Designing a minibinder against an Anaerolineae response regulator

The site on this response regulator from an Anaerolineae bacterium poses a mixed chemical problem. Methionine, leucine and valine side chains lie near aspartates and lysines, so a binder must cover oily surface while accommodating charge. Every structure and binding effect here comes from a computer prediction, not a measurement.

Target sequence: MSIKLLIIDDDPSITDMLGLVLPTKGFEVFSTNAGEDGLQATQTIDPDVVVLDLMMPGLDGWNLCKKIRSFSEVPILVLSAVIEARSMTRAMEQGANDYLTKPVPLDTLVTRIQHLARQ

Starting binder, 72 residues: MSIRERVEEIRRFLLGFMEEYPEQREFFKMVLEFLLDVAKEAGSLEEVDRVYDRFEGIIEREIRRKERERRR

Co-folded model of the target and the binder:
Amino acid sequence: MSIKLLIIDDDPSITDMLGLVLPTKGFEVFSTNAGEDGLQATQTIDPDVVVLDLMMPGLDGWNLCKKIRSFSEVPILVLSAVIEARSMTRAMEQGANDYLTKPVPLDTLVTRIQHLARQ
Amino acid sequence: MSIRERVEEIRRFLLGFMEEYPEQREFFKMVLEFLLDVAKEAGSLEEVDRVYDRFEGIIEREIRRKERERRR
């Protein structure tokens, strides 16, 4: 059984790159490029782990975490360029389980996703 | 050419793209990080080239998209 990932990032180059490389590590990868689409996909796909960005137009990642938590306990890994401690703390308070900053080594990303999926 | 020399060549290409397309710096930095990770495990130059060839299609599409936006 492969771990199902949902990647939510408004940058299609990021989602394309992750969709290219993460399946080679054994993951089944789905992606969306808008927070609203990601919220809907979380329900319909029922992923094992959600990987989301914070800075998105429309429904941003902090509010996306909050909305996901209204119906799911799915593990959430934030992957974002935002490095401010306050922003990271807010994401964790709104339901994120882990936080990685871009750029991230691939082996680190894989290990953290695997860790979350085992919870 | 060694794996190290090939990786350095690719790094120079990506750094050039980062200068020309600063809005895409995060993307190019991620490509470089992923390629460096692959290169650590690669046993041959062919393995490095196979991975980079797959990234190259994404890079080209992103550059083409940005060039269209600049023409507006």

The binder meets the target with its second and third helices. Each design makes substitutions in the best binder so far, called the parent sequence.

Design 1. Q: Does predicted binding survive changing phenylalanine 34 to glycine? A: Yes, about intact, but the parent sequence stays. In the binder's second helix, Phe34 lies against target Met17, Leu18, Val21 and Leu106, whereas glycine only grazes Val21. Binder Asp37 also leaves target Leu106, while binder Arg61 gains a hydrogen bond to the backbone of target Pro12. The contacts do not readily explain why losing the ring costs so little.

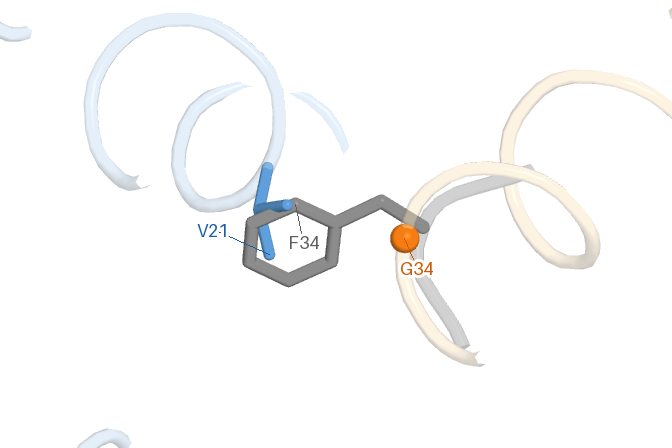
Phenylalanine 34 to glycine near target Val21, with the old binder overlaid on the new pose, the old side chain gray, the new residue orange and the target blue. Only one of the repeated predictions is pictured each time, with dashes for its possible hydrogen bonds; a bond that most other predictions lack is treated as absent in the text.

Design 2. Q: Should I expect glutamate 26 to lysine, with phenylalanine 55 to threonine, to boost binding? A: No, expect a decline. Binder Glu26 forms a salt bridge with target Lys102, and third-helix Phe55 covers target Met17, Leu20 and Val21. The variant cannot be placed reliably. Charge repulsion, reduced hydrophobic cover or both could be responsible.

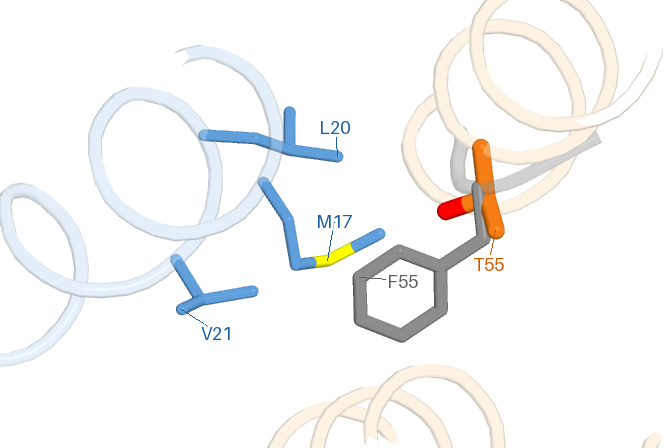
Phenylalanine 55 to threonine, with target Met17, Leu20 and Val21.

Design 3. Q: With aspartate 37 to glutamate and isoleucine 58 to methionine, is the binder predicted to hold less or more avidly than the parent sequence? A: Less avidly. Binder Asp37 touches target Leu106 near the like-charged Asp107, and binder Ile58 rests on target Asp16. Both replacements are longer and more flexible, but with no dependable pose, the cause remains unclear.

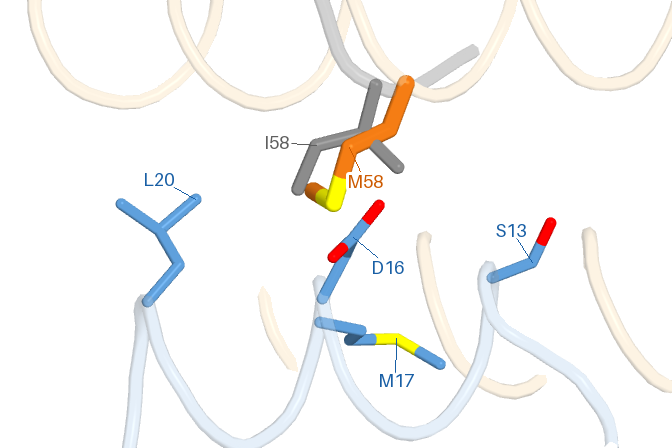
Isoleucine 58 to methionine, with target Ser13, Asp16, Met17 and Leu20.

Design 4. Q: Would changing glutamate 62 to tyrosine improve our hit? A: Yes, a large predicted improvement, and Tyr62 joins the parent sequence. In the third helix, Glu62 hydrogen-bonds to target Ser13 but sits near target Asp11, another acid. Tyrosine keeps contact with Ser13, and binder Arg65 now supplies a hydrogen bond to it. Relief of charge repulsion is a plausible reason for the gain.

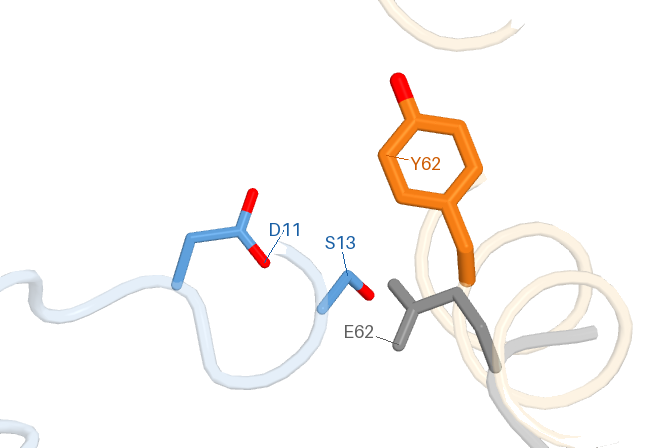
Glutamate 62 to tyrosine, with target Asp11 and Ser13.

Design 5. Q: Is the variant with arginine 12 to glutamine and glutamate 33 to tyrosine worse at binding? A: No, it is predicted to be far better, and both substitutions carry forward. Position 12, in the binder's first helix, has no lasting target contact before or after. Binder Glu33 only brushes the target's Val104, Pro105 and Leu106, while Tyr33 settles onto its Pro103, Val104 and Pro105. Binder Phe27 also regains contact with target Met17. An aromatic ring suits a proline-rich loop, although neither substitution is tested alone.

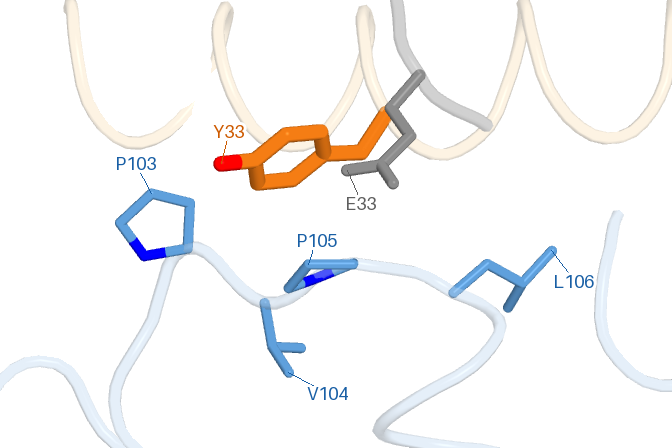
Glutamate 33 to tyrosine, with target Pro103, Val104, Pro105 and Leu106.

Design 6. Q: Does binding survive changing methionine 30 to tryptophan? A: No, it is predicted to weaken greatly. Second-helix Met30 touches target Met17, Lys102 and Pro103. Tryptophan additionally reaches target Ile14, Leu79 and Val104, hydrogen-bonding to the Val104 backbone. However, binder Phe27 shifts from target Met17 to Ile14, and binder Val31 loses Met17 too. The bulky ring may disturb the surrounding fit.

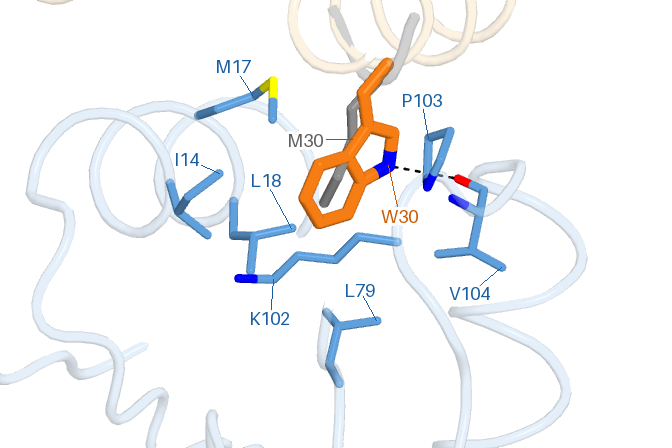
Methionine 30 to tryptophan, with target Ile14, Met17, Leu18, Leu79, Lys102, Pro103 and Val104.

Design 7. Q: Should I expect a boost from methionine 30 to tryptophan plus phenylalanine 34 to glycine? A: No, expect a steep decline. Trp30 reaches target Ile14, Met17, Leu18 and Val104, but Gly34 gives up the phenyl ring's broad packing. Binder Tyr33 loses target Val104 and Pro105, and binder Asp37 loses target Leu106. Making room nearby does not rescue tryptophan.

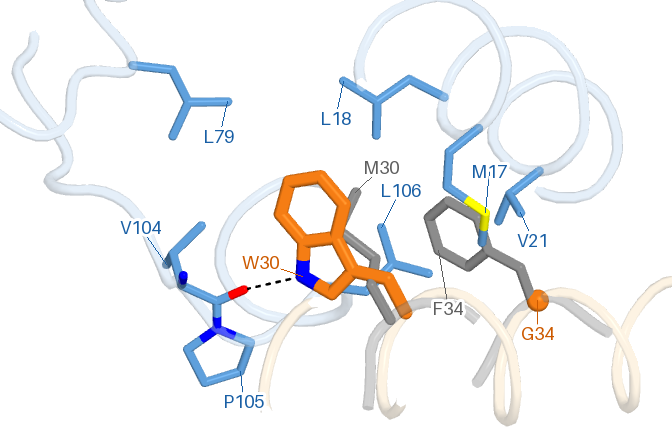
Methionine 30 to tryptophan and phenylalanine 34 to glycine, old binder overlaid on the new pose, with target Met17, Leu18, Val21, Leu79 and Val104 to Leu106.

Design 8. Q: Does methionine 30 to tryptophan with aspartate 37 to serine make the modelled binding less or more avid? A: Far less avid. Trp30 sits as in design 6. In the current parent sequence, Asp37 forms a salt bridge with target Lys25, which neutral serine forfeits while still touching target Leu106. Since tryptophan alone does great harm, serine's share is unknown.

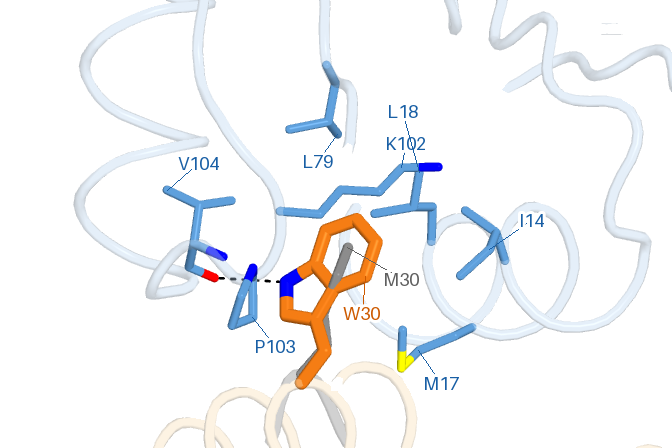
Methionine 30 to tryptophan, with target residues including Ile14, Met17, Leu79 and Val104.

Design 9. Q: Would methionine 30 to tryptophan with tyrosine 33 to glutamate improve our hit? A: No, a major setback is predicted. Trp30 again reaches target Ile14 and Leu79. Glu33 trades the ring's packing on the target loop for a hydrogen bond to the Leu106 backbone. Binder Phe27 and Phe55 leave target Met17, and binder Lys29 leaves target Pro103, so lost packing may outweigh the new contacts.

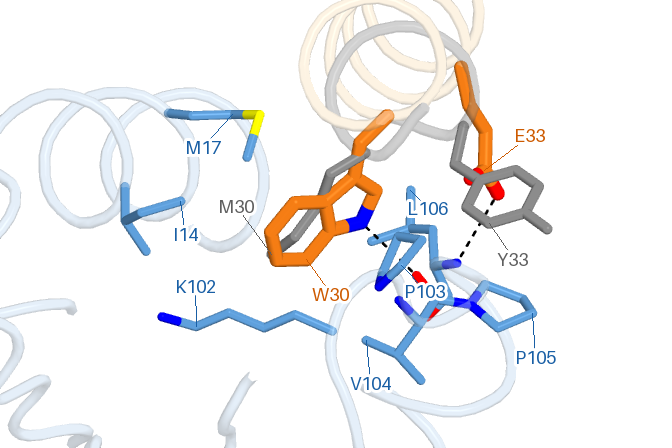
Methionine 30 to tryptophan and tyrosine 33 to glutamate, with target Ile14, Met17 and Lys102 to Leu106.

Design 10. Q: Is the variant with methionine 30 to tryptophan and arginine 50 to alanine worse at binding? A: Yes, it is predicted to be much worse. Third-helix position 50 makes no consistent target contact with either side chain. Trp30 sits as in design 6 and binder Phe27 again loses target Met17, making tryptophan the likely cause.

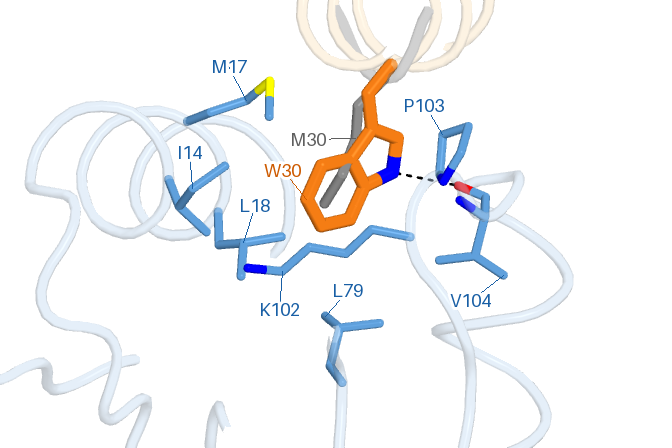
Methionine 30 to tryptophan, with target residues including Met17, Leu79, Lys102 and Pro103.

Design 11. Q: Does binding survive methionine 30 to tryptophan with valine 31 to alanine? A: No, it weakens sharply in the prediction. Binder Met30 and Val31 both lean on target Met17. Trp30 leaves it, reaching target Ile14, Leu18, Leu79 and Val104, and Ala31 scarcely meets it. A smaller neighbor again fails to compensate.

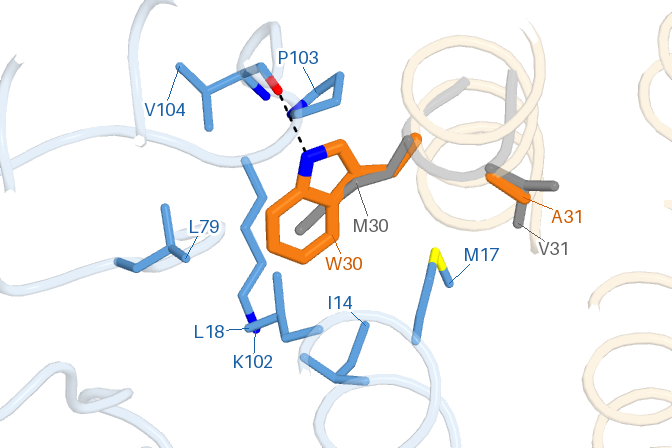
Methionine 30 to tryptophan and valine 31 to alanine, with target residues including Ile14, Met17, Leu18 and Leu79.

Design 12. Q: Should I expect valine 31 to tryptophan with aspartate 37 to glutamine to boost binding? A: No, expect a large decline. No trustworthy pose emerges. Tryptophan may crowd the spot where Val31 meets target Met17, and glutamine lacks the charge that pairs Asp37 with target Lys25. The two effects cannot be separated.

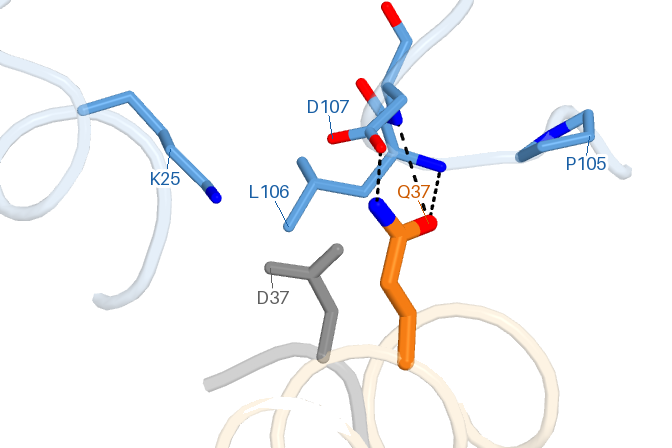
Aspartate 37 to glutamine, with target Lys25, Pro105, Leu106 and Asp107.

Design 13. Q: With phenylalanine 34 to glycine and arginine 65 to glutamate, is predicted binding less or more avid? A: Much less avid, and the binder's position is uncertain. Third-helix Arg65 forms a salt bridge with target Asp11, rests on Pro12 and hydrogen-bonds to Ser13. Glutamate could repel Asp11 instead. Glycine removes hydrophobic packing, and its tolerance in design 1 may not extend to this parent sequence.

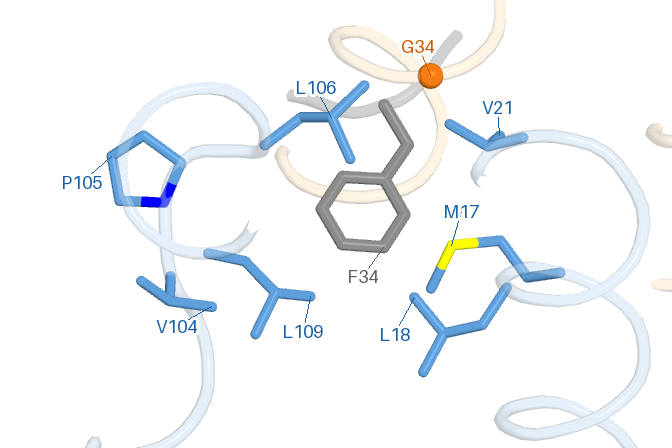
Phenylalanine 34 to glycine, with target Met17, Leu18, Val21, Val104, Pro105, Leu106 and Leu109.

Design 14. Q: Would changing phenylalanine 34 to glutamate improve our hit? A: No, the prediction is a severe setback, with no reliable pose. Phe34 sits among target Met17, Leu18, Val21, Val104 and Leu106. Given that glycine is tolerated in the starting binder, the trouble may be burying a charge here, more than losing the ring.

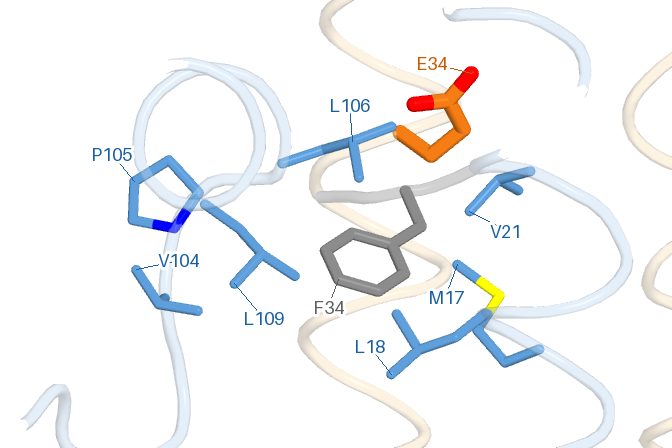
Phenylalanine 34 to glutamate, with target residues including Met17, Leu18, Val21 and Leu106.

Design 15. Q: Is the variant with glutamate 41 to aspartate and isoleucine 58 to asparagine worse at binding? A: Yes, far worse by prediction. Second-helix Glu41 pairs with target Lys25, which the shorter aspartate no longer steadily reaches. Ile58 lies against target Ser13, Asp16 and Met17, which polar asparagine only skims. Binder Val38 also loses target Val21. Either substitution could contribute.

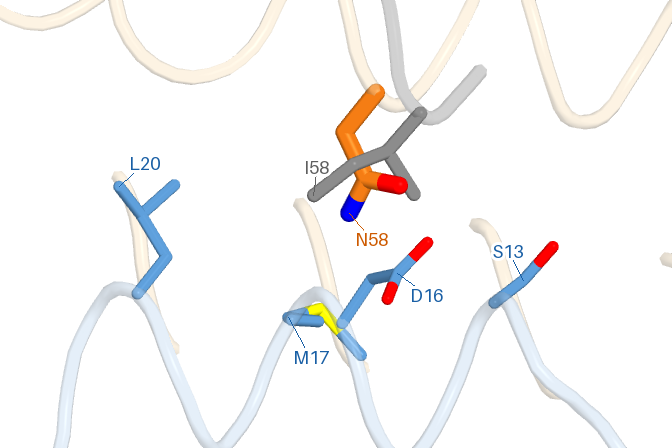
Isoleucine 58 to asparagine, with target Ser13, Asp16, Met17 and Leu20.

Design 16. Q: Does binding survive phenylalanine 27 to leucine with arginine 54 to serine? A: No, it is predicted to weaken markedly. Binder Leu27 still meets target Ser13 and Met17, and binder Ser54 still meets target Leu20. Elsewhere, binder Val38, Tyr62 and Arg65 lose their packing on target Val21, Ser13 and Pro12, respectively. The smaller side chains may seat the helices differently.

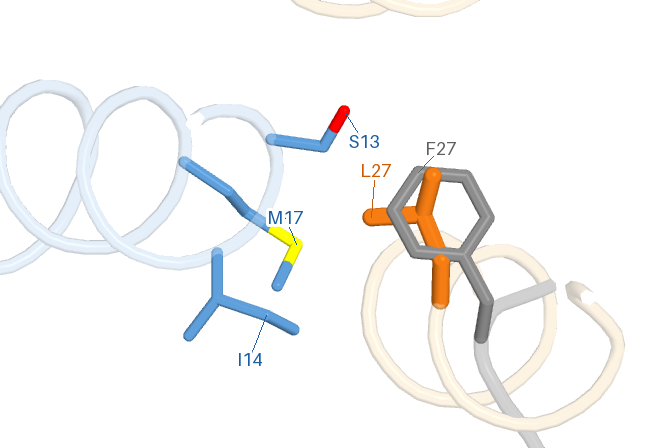
Phenylalanine 27 to leucine, with target Ser13, Ile14 and Met17.

The best binder overall is design 5, carrying arginine 12 to glutamine, glutamate 33 to tyrosine and glutamate 62 to tyrosine. Its interface is confidently modelled, and it is predicted to bind far better than the start.

Final sequence: MSIRERVEEIRQFLLGFMEEYPEQREFFKMVLYFLLDVAKEAGSLEEVDRVYDRFEGIIERYIRRKERERRR

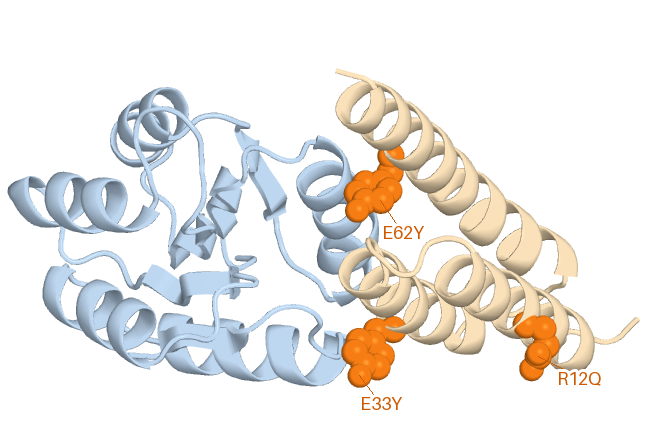
The final complex, with the target pale blue, the binder pale orange and the side chains that differ from the start as orange spheres.

The predictions favor a hydrophobic center around target Met17, Leu20 and Val21, supplied by binder Phe27, Met30, Val31, Phe34, Val38, Phe55 and Ile58. At the edges, they favor tyrosine over glutamate at binder position 62, near target Asp11, and probably at 33, against the target's Pro103 to Pro105 loop. The best model also matches charges: binder Asp37 and Glu41 face target Lys25, while binder Arg61 and Arg65 face target Asp16 and Asp11. Many of these positions are changed only in pairs or not at all, so their individual importance is uncertain.

The clearest things to avoid are tryptophan at binder position 30, despite its extra contacts, and glutamate at 34. Less certainly, the predictions also disfavor reversing charges at 26 and 65 or placing small polar side chains at 55 and 58.